# Fitting a minibinder to the loops of a phosphatidylethanolamine-binding protein

Let's begin with a glutamate. It sits on a loop of our target, a bacterial phosphatidylethanolamine-binding protein, and presents a negative charge to a helical minibinder of 87 residues.

Here is the target: MEITSAAFTNGGEIPAEYTCDGSNISPPFEIKGTPATAKSLVLIMDDVDAPGGVFTHWVVYDIFSGVTKVSSGATPEGTVGKNTFGQEGYGGPCPHSGTHRYYFRIYALDALLKLPWGLNRPELEAAMKGRVLDSGELMGKYTKK

And here is the starting binder: KTRAEKIVERMAELSHEMQAVWAVATKKNPKAKELAKERHEIAMKFFELFAKGMDNGNNFPEEDLKEMEKLLDQREELIKKLEELAK

Predicted starting complex, target first:
């Protein structure tokens, strides 16, 4: 399966609109090739270059497996978890120095997890274990202005 | 297309409409956020029935198809409420 954005190419620069230097809204996405047996999707955004280790910016789970498009500033139809700062929802790129790589990761699961709102990434990953049918990722770079 | 396939297509269309109207309504009117629980409950009930049918070899009982259609009607009504709040 694959995840793309109309706002930036894989390995390209994330526009400032989707970052702390702009409106700080989520980018638009298109999801293709979801397995026909998928019961739910998971979307995780992270920064792999953060000084303290991988930083999670966005966690959404129990996503409708029929989702193919997500509009700019929207959350896919699902349940919102907590990022590494303990916030529910999208937190855009805001590196304090250098160019960081931000991954938008999509997972197709063989089950609807039926989890409560506000799980963090470790809690979500524990529930996902052994259930991933397919995955895809989109990488964007950002340098704070 | 089968009845189940049409229902799934309708859900995908309504999900896209819901994304758009939710963003506008919650920005313009704080009262729109009070509908978050109802929105989520309708969606999760639909997802559960859809998953059940897939586990049953894509064989959806008539009562489940009727309930799924009823949930989509409820979702449409919620979109209309949000459109009123978004003005």

That glutamate is target E77, and it forms salt bridges with binder R39 and R75. Nearby, binder M11, F46, F47 and F50 gather around target F64, while binder M44 lies against target D62, L112 and K114.

Each variant makes one swap in the best design so far, which we call the incumbent. All the structures and effects we discuss come from computation, and no experiment has confirmed them.

## 1. D55H

We start on helix 2 with D55H, which is predicted to be very harmful. The aspartate forms a salt bridge with K39, on a target strand. With histidine, the binder cannot be placed reliably, plausibly because a mostly neutral ring cannot replace the negative charge.

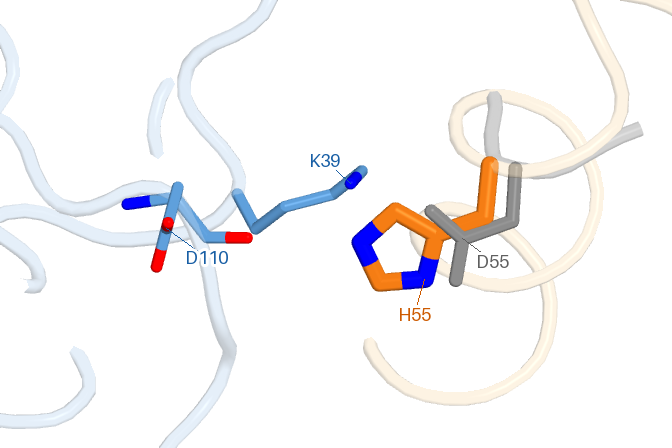
D55H laid onto the earlier design's pose, with the old side chain gray, the new one orange, and target K39 and D110 blue. Here and below, any dashes link polar atoms that lie close in one sampled model; the discussion ignores those that don't recur across predictions.

## 2. R39N

R39N, also on helix 2, is expected to reduce affinity. Arginine pairs with target E77, whereas the short, neutral asparagine hardly reaches it. Binder S15 picks up a hydrogen bond to E77, apparently too little to compensate.

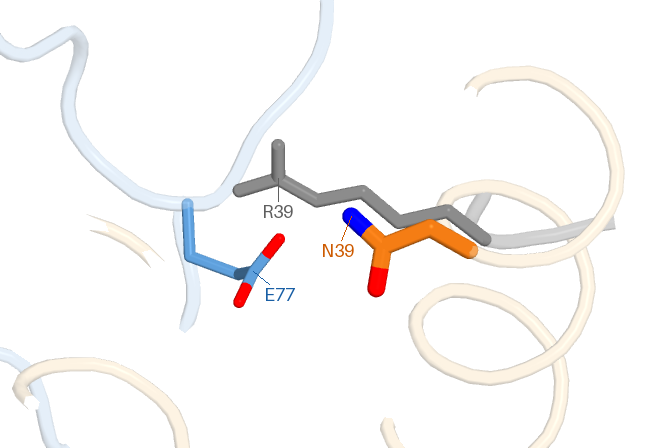
R39N beside target E77.

## 3. R39A

Now try R39A, and the calculation disfavors that too. Alanine keeps no lasting hold on the target. Binder S15 bonds to target E77 and binder A51 meets target K39, but binder Q19 loses its bond to the target S71 backbone and binder A43 leaves E77.

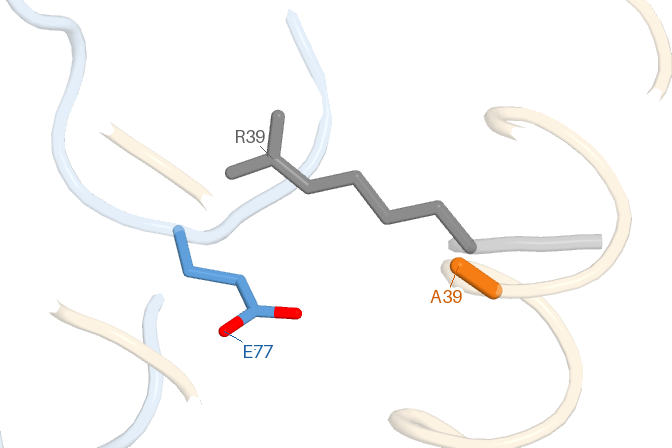
R39A with target E77.

## 4. E48H

The E48H variant is predicted to bind more weakly. This helix 2 glutamate rests against target L112 and K114. Histidine trades that packing for a hydrogen bond to K114, and binder M44 loses touch with L112. A new bond, it seems, need not repay lost packing.

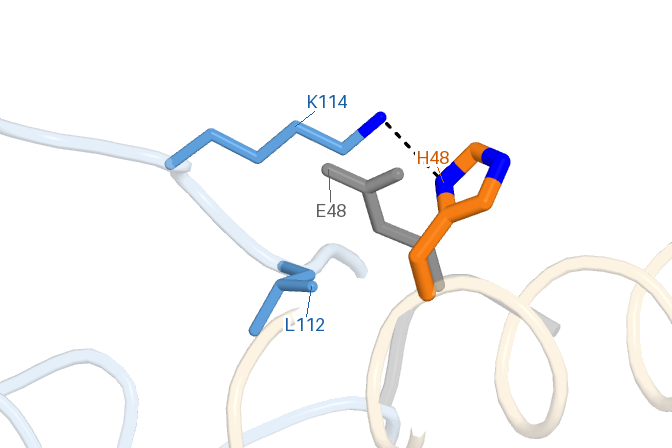
E48H near target L112 and K114.

## 5. H40L

H40L is predicted to diminish binding sharply. The histidine, on helix 2, lies against target T79 and W117. Branched leucine may be a poor substitute for a flat, polar ring beside tryptophan, although this variant's placement is too uncertain to tell.

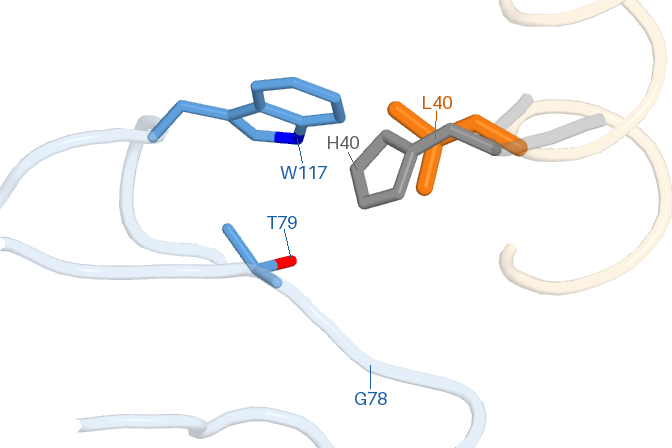
H40L with target G78, T79 and W117.

## 6. M54H

The calculation strongly disfavors M54H. Methionine extends from helix 2 to lean on target K39, and its flexible, nonpolar chain should suit the hydrocarbon stem of a lysine. A rigid ring may fit less easily, but we have no dependable complex to inspect.

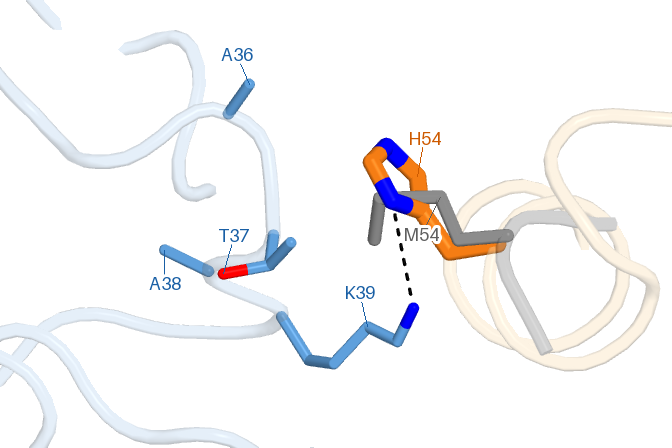
M54H alongside target A36, T37, A38 and K39.

## 7. Q19Y

Over on helix 1, Q19Y is expected to reduce affinity greatly. Glutamine hydrogen-bonds to the backbone of target S71 and touches target A74. With tyrosine, the prediction settles on no convincing arrangement, perhaps because the ring is too bulky for this loop.

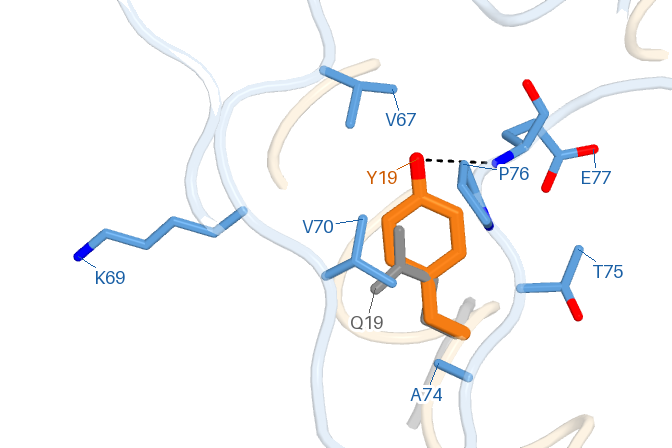
Q19Y among target loop residues including K69, A74, P76 and E77.

## 8. H40E

Back at binder position 40, H40E is predicted to be very harmful. Where histidine meets target T79 and W117, glutamate leaves the whole docking in doubt. A nonpolar and an acidic replacement now both fare badly, which suggests that the ring itself matters.

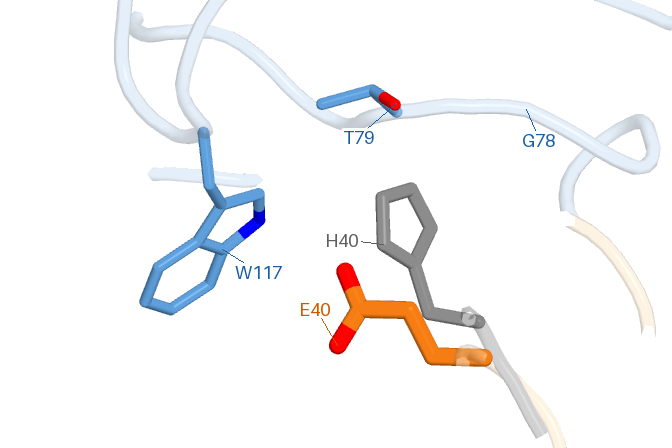
H40E with target G78, T79 and W117.

## 9. M54Q

M54Q is predicted to diminish binding, though less than M54H. Glutamine keeps the contact with target K39 and adds a hydrogen bond to the target A38 backbone. Elsewhere, binder Q19 meets target T75 but loses its S71 bond, and binder A43 parts from target E77. The local gain may come at the expense of the wider fit.

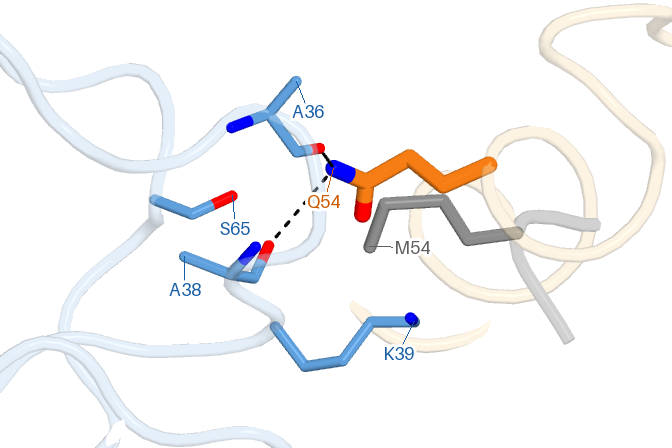
M54Q near target A36, A38, K39 and S65.

## 10. F47Y

F47Y adds just a hydroxyl on helix 2, and it is predicted to be harmful. Phenylalanine contacts target F64, E77 and L112. Tyrosine keeps F64 and L112 and hydrogen-bonds to the E77 backbone. Again binder Q19 loses target S71 and binder A43 loses E77, so accommodating the hydroxyl may shift the binder.

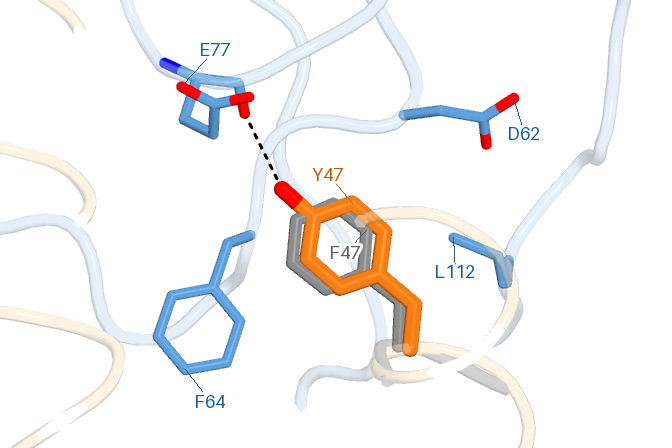
F47Y amid target D62, F64, E77 and L112.

## 11. E48R

Reversing a charge with E48R is expected to reduce affinity. Arginine only grazes target L112 and K114, where glutamate fits closely. Repulsion from the lysine may contribute, but lost packing is what this swap shares with E48H. The starting design is still our incumbent.

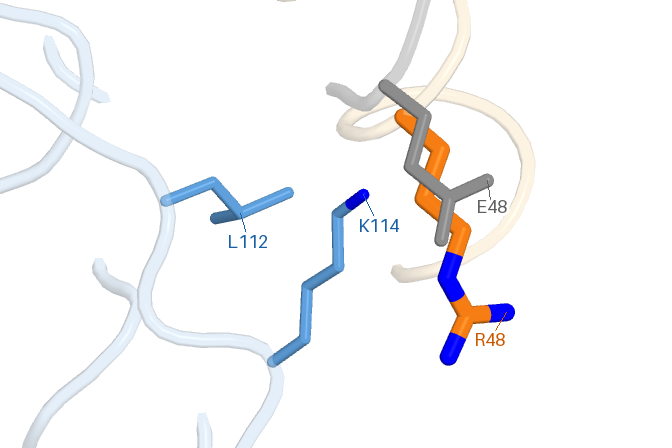
E48R near target L112 and K114.

## 12. A12T

With A12T on helix 1, the variant is predicted to bind much more tightly, and it becomes the incumbent. Threonine, like alanine, merely brushes target F64 and G66, so its own contacts don't explain the result.

Look along the helix instead. Binder S15 now meets target E77, and binder H16 bonds to the target T68 backbone and rests on target K69. Binder Q19 leaves target S71 and A74 and engages target K69, P76 and E77, while binder A43 eases away from E77. We might infer that helix 1 seats itself better along the loop.

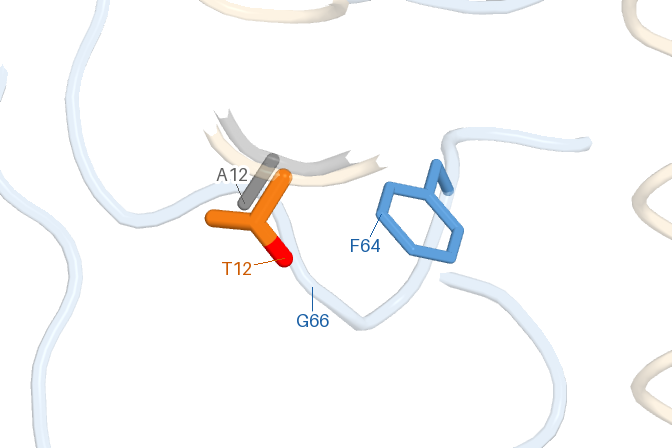
A12T facing target F64 and G66.

## 13. R75K

With T12 carried forward, R75K on helix 3 is predicted to be harmless. Lysine preserves the salt bridge to target E77, suggesting that either positive side chain will serve. With no clear gain, the incumbent keeps its arginine.

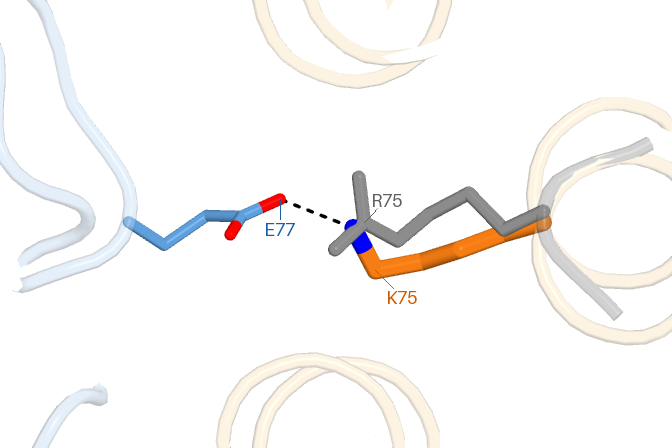
R75K beside target E77.

## 14. A43L

A43L, on helix 2, leaves predicted binding about the same. Leucine reaches target E77, which the incumbent's alanine only skims. Binder S15 gains a hydrogen bond to E77, binder M18 touches it too, and binder H16 meets target V67. Extra contacts don't guarantee an advantage, and this swap is not kept.

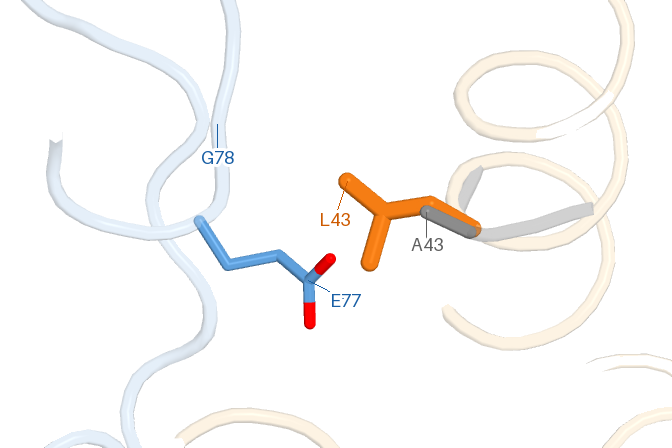
A43L with target E77 and G78.

## 15. D55Y

D55Y is strongly disfavored by the calculation. Tyrosine cannot reproduce the salt bridge to target K39, and no trustworthy binding arrangement emerges. Like histidine, it removes charge and adds bulk, so either change could be responsible.

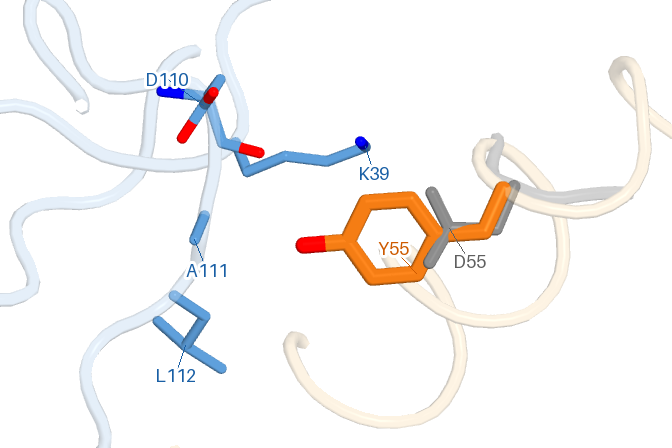
D55Y laid onto the earlier design's pose, with target K39, D110, A111 and L112.

## 16. T12I

T12I is predicted to diminish binding greatly. Isoleucine has the same faint contact with target F64 and G66 as threonine, so again we look elsewhere. Binder Q19, F46 and F47 regain their starting contacts with target A74, F64 and E77, respectively. Meanwhile binder S15 loses E77, binder H16 loses its bond to target T68, and Q19 leaves target P76.

Much of the rearrangement is undone. Both side chains branch near the backbone, so threonine's smaller size or its hydroxyl may make the difference.

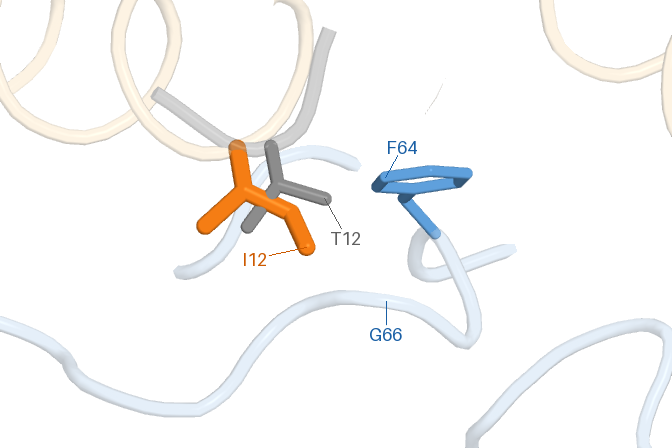
T12I facing target F64 and G66.

## 17. Q19Y with T12 present

Made in the current incumbent, Q19Y is predicted to be very harmful. Glutamine here bonds to the backbone of target K69 and E77 and lies against P76 and E77. Tyrosine spreads over target T75, P76 and E77, bonding instead to the backbone of P76 and G78.

Binder F47 regains E77, but binder H16 loses its T68 bond and K69 contact, and binder A23 separates from target A74. The ring seems to find room at its neighbors' expense.

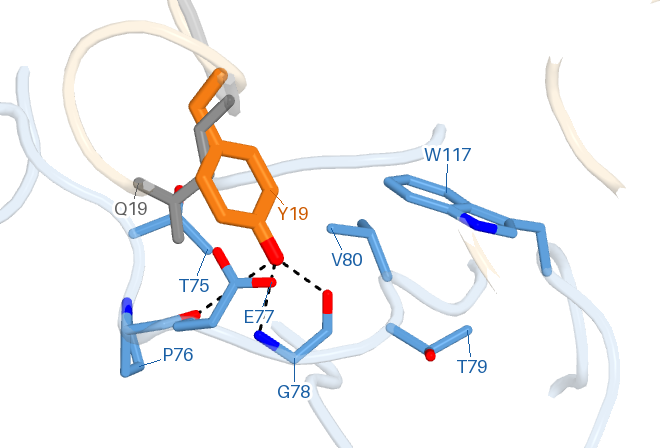
Q19Y with the old binder laid onto the new pose, showing target T75 through V80 and W117.

## 18. R39K

R39K is expected to leave affinity essentially unchanged, and the incumbent stays. The binder's new lysine scarcely contacts target E77, while binder S15 switches from packing against E77 to hydrogen-bonding with it. Perhaps a nearby positive charge suffices without the salt bridge. But the neutral swaps here were made before A12T, so the comparison is imperfect.

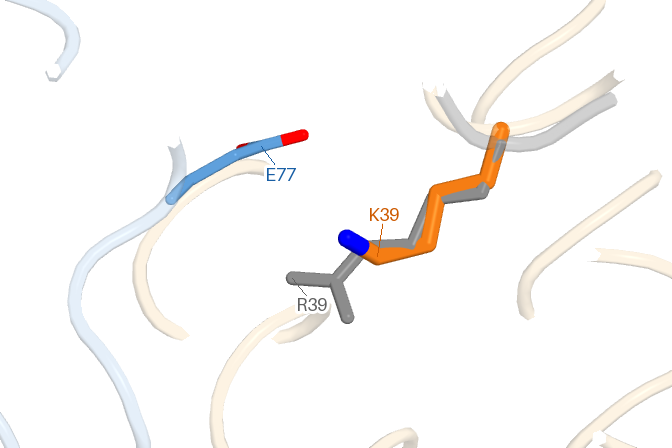
Binder swap R39K beside target E77.

## 19. A20D

A20D, on helix 1, is expected to enhance affinity, and we keep it. Alanine sits at the edge of contact with target S71, whereas aspartate reaches it with a hydrogen bond. A carboxylate is a natural partner for a serine hydroxyl, which plausibly explains the gain. Binder H16 also adds a contact with target V67.

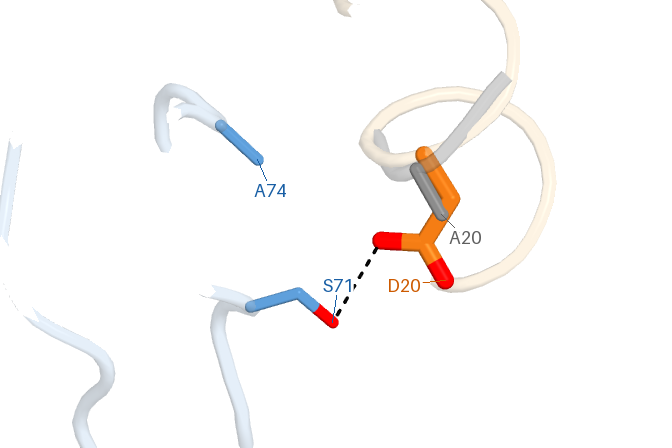
A20D near target S71 and A74.

## What this target wants

The best design overall carries A12T and A20D: KTRAEKIVERMTELSHEMQDVWAVATKKNPKAKELAKERHEIAMKFFELFAKGMDNGNNFPEEDLKEMEKLLDQREELIKKLEELAK

It is predicted to bind much more tightly than the start, and its interface is modelled with confidence.

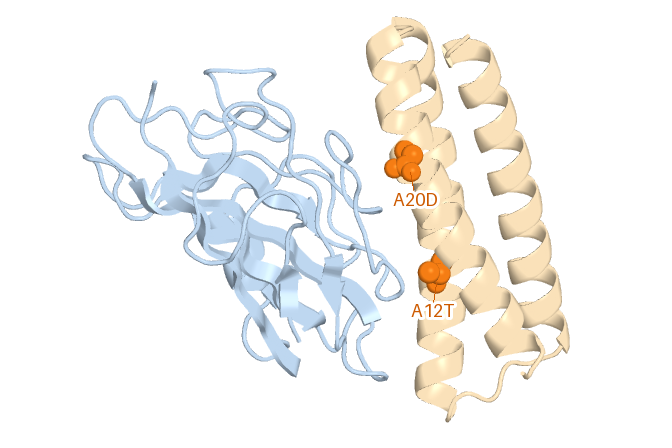
The final complex, with the target pale blue, the binder pale orange, and side chains that differ from the start as orange spheres.

So what do the predictions favor? First, matching charges: aspartate at binder 55 for target K39, and positive side chains at binder 39 and 75 around target E77. Lysine is tolerated at either of those arginine positions, tried one at a time.

Second, they favor preserving the packing. That means histidine at binder 40 against target T79 and W117, phenylalanine at 47 against target F64 and L112, glutamate at 48 beside target K114, and methionine at 54 along target T37 and K39. Binder M11, M44 and F50 add nonpolar contacts, although no variant tests them.

Third, they favor modest polar side chains where helix 1 follows the target loop: threonine at binder 12, apparently acting indirectly, glutamine at 19 for backbone hydrogen bonds, and aspartate at 20 for target S71.

They disfavor added bulk beyond these residues at binder 12 and 19, rings at 54 and 55, losing the ring at 40, short neutral residues at 39, a hydroxyl at 47, and histidine or arginine at 48. Several disfavored variants gain a hydrogen bond while giving up contacts elsewhere, so judge each swap by what it is predicted to do to the whole interface.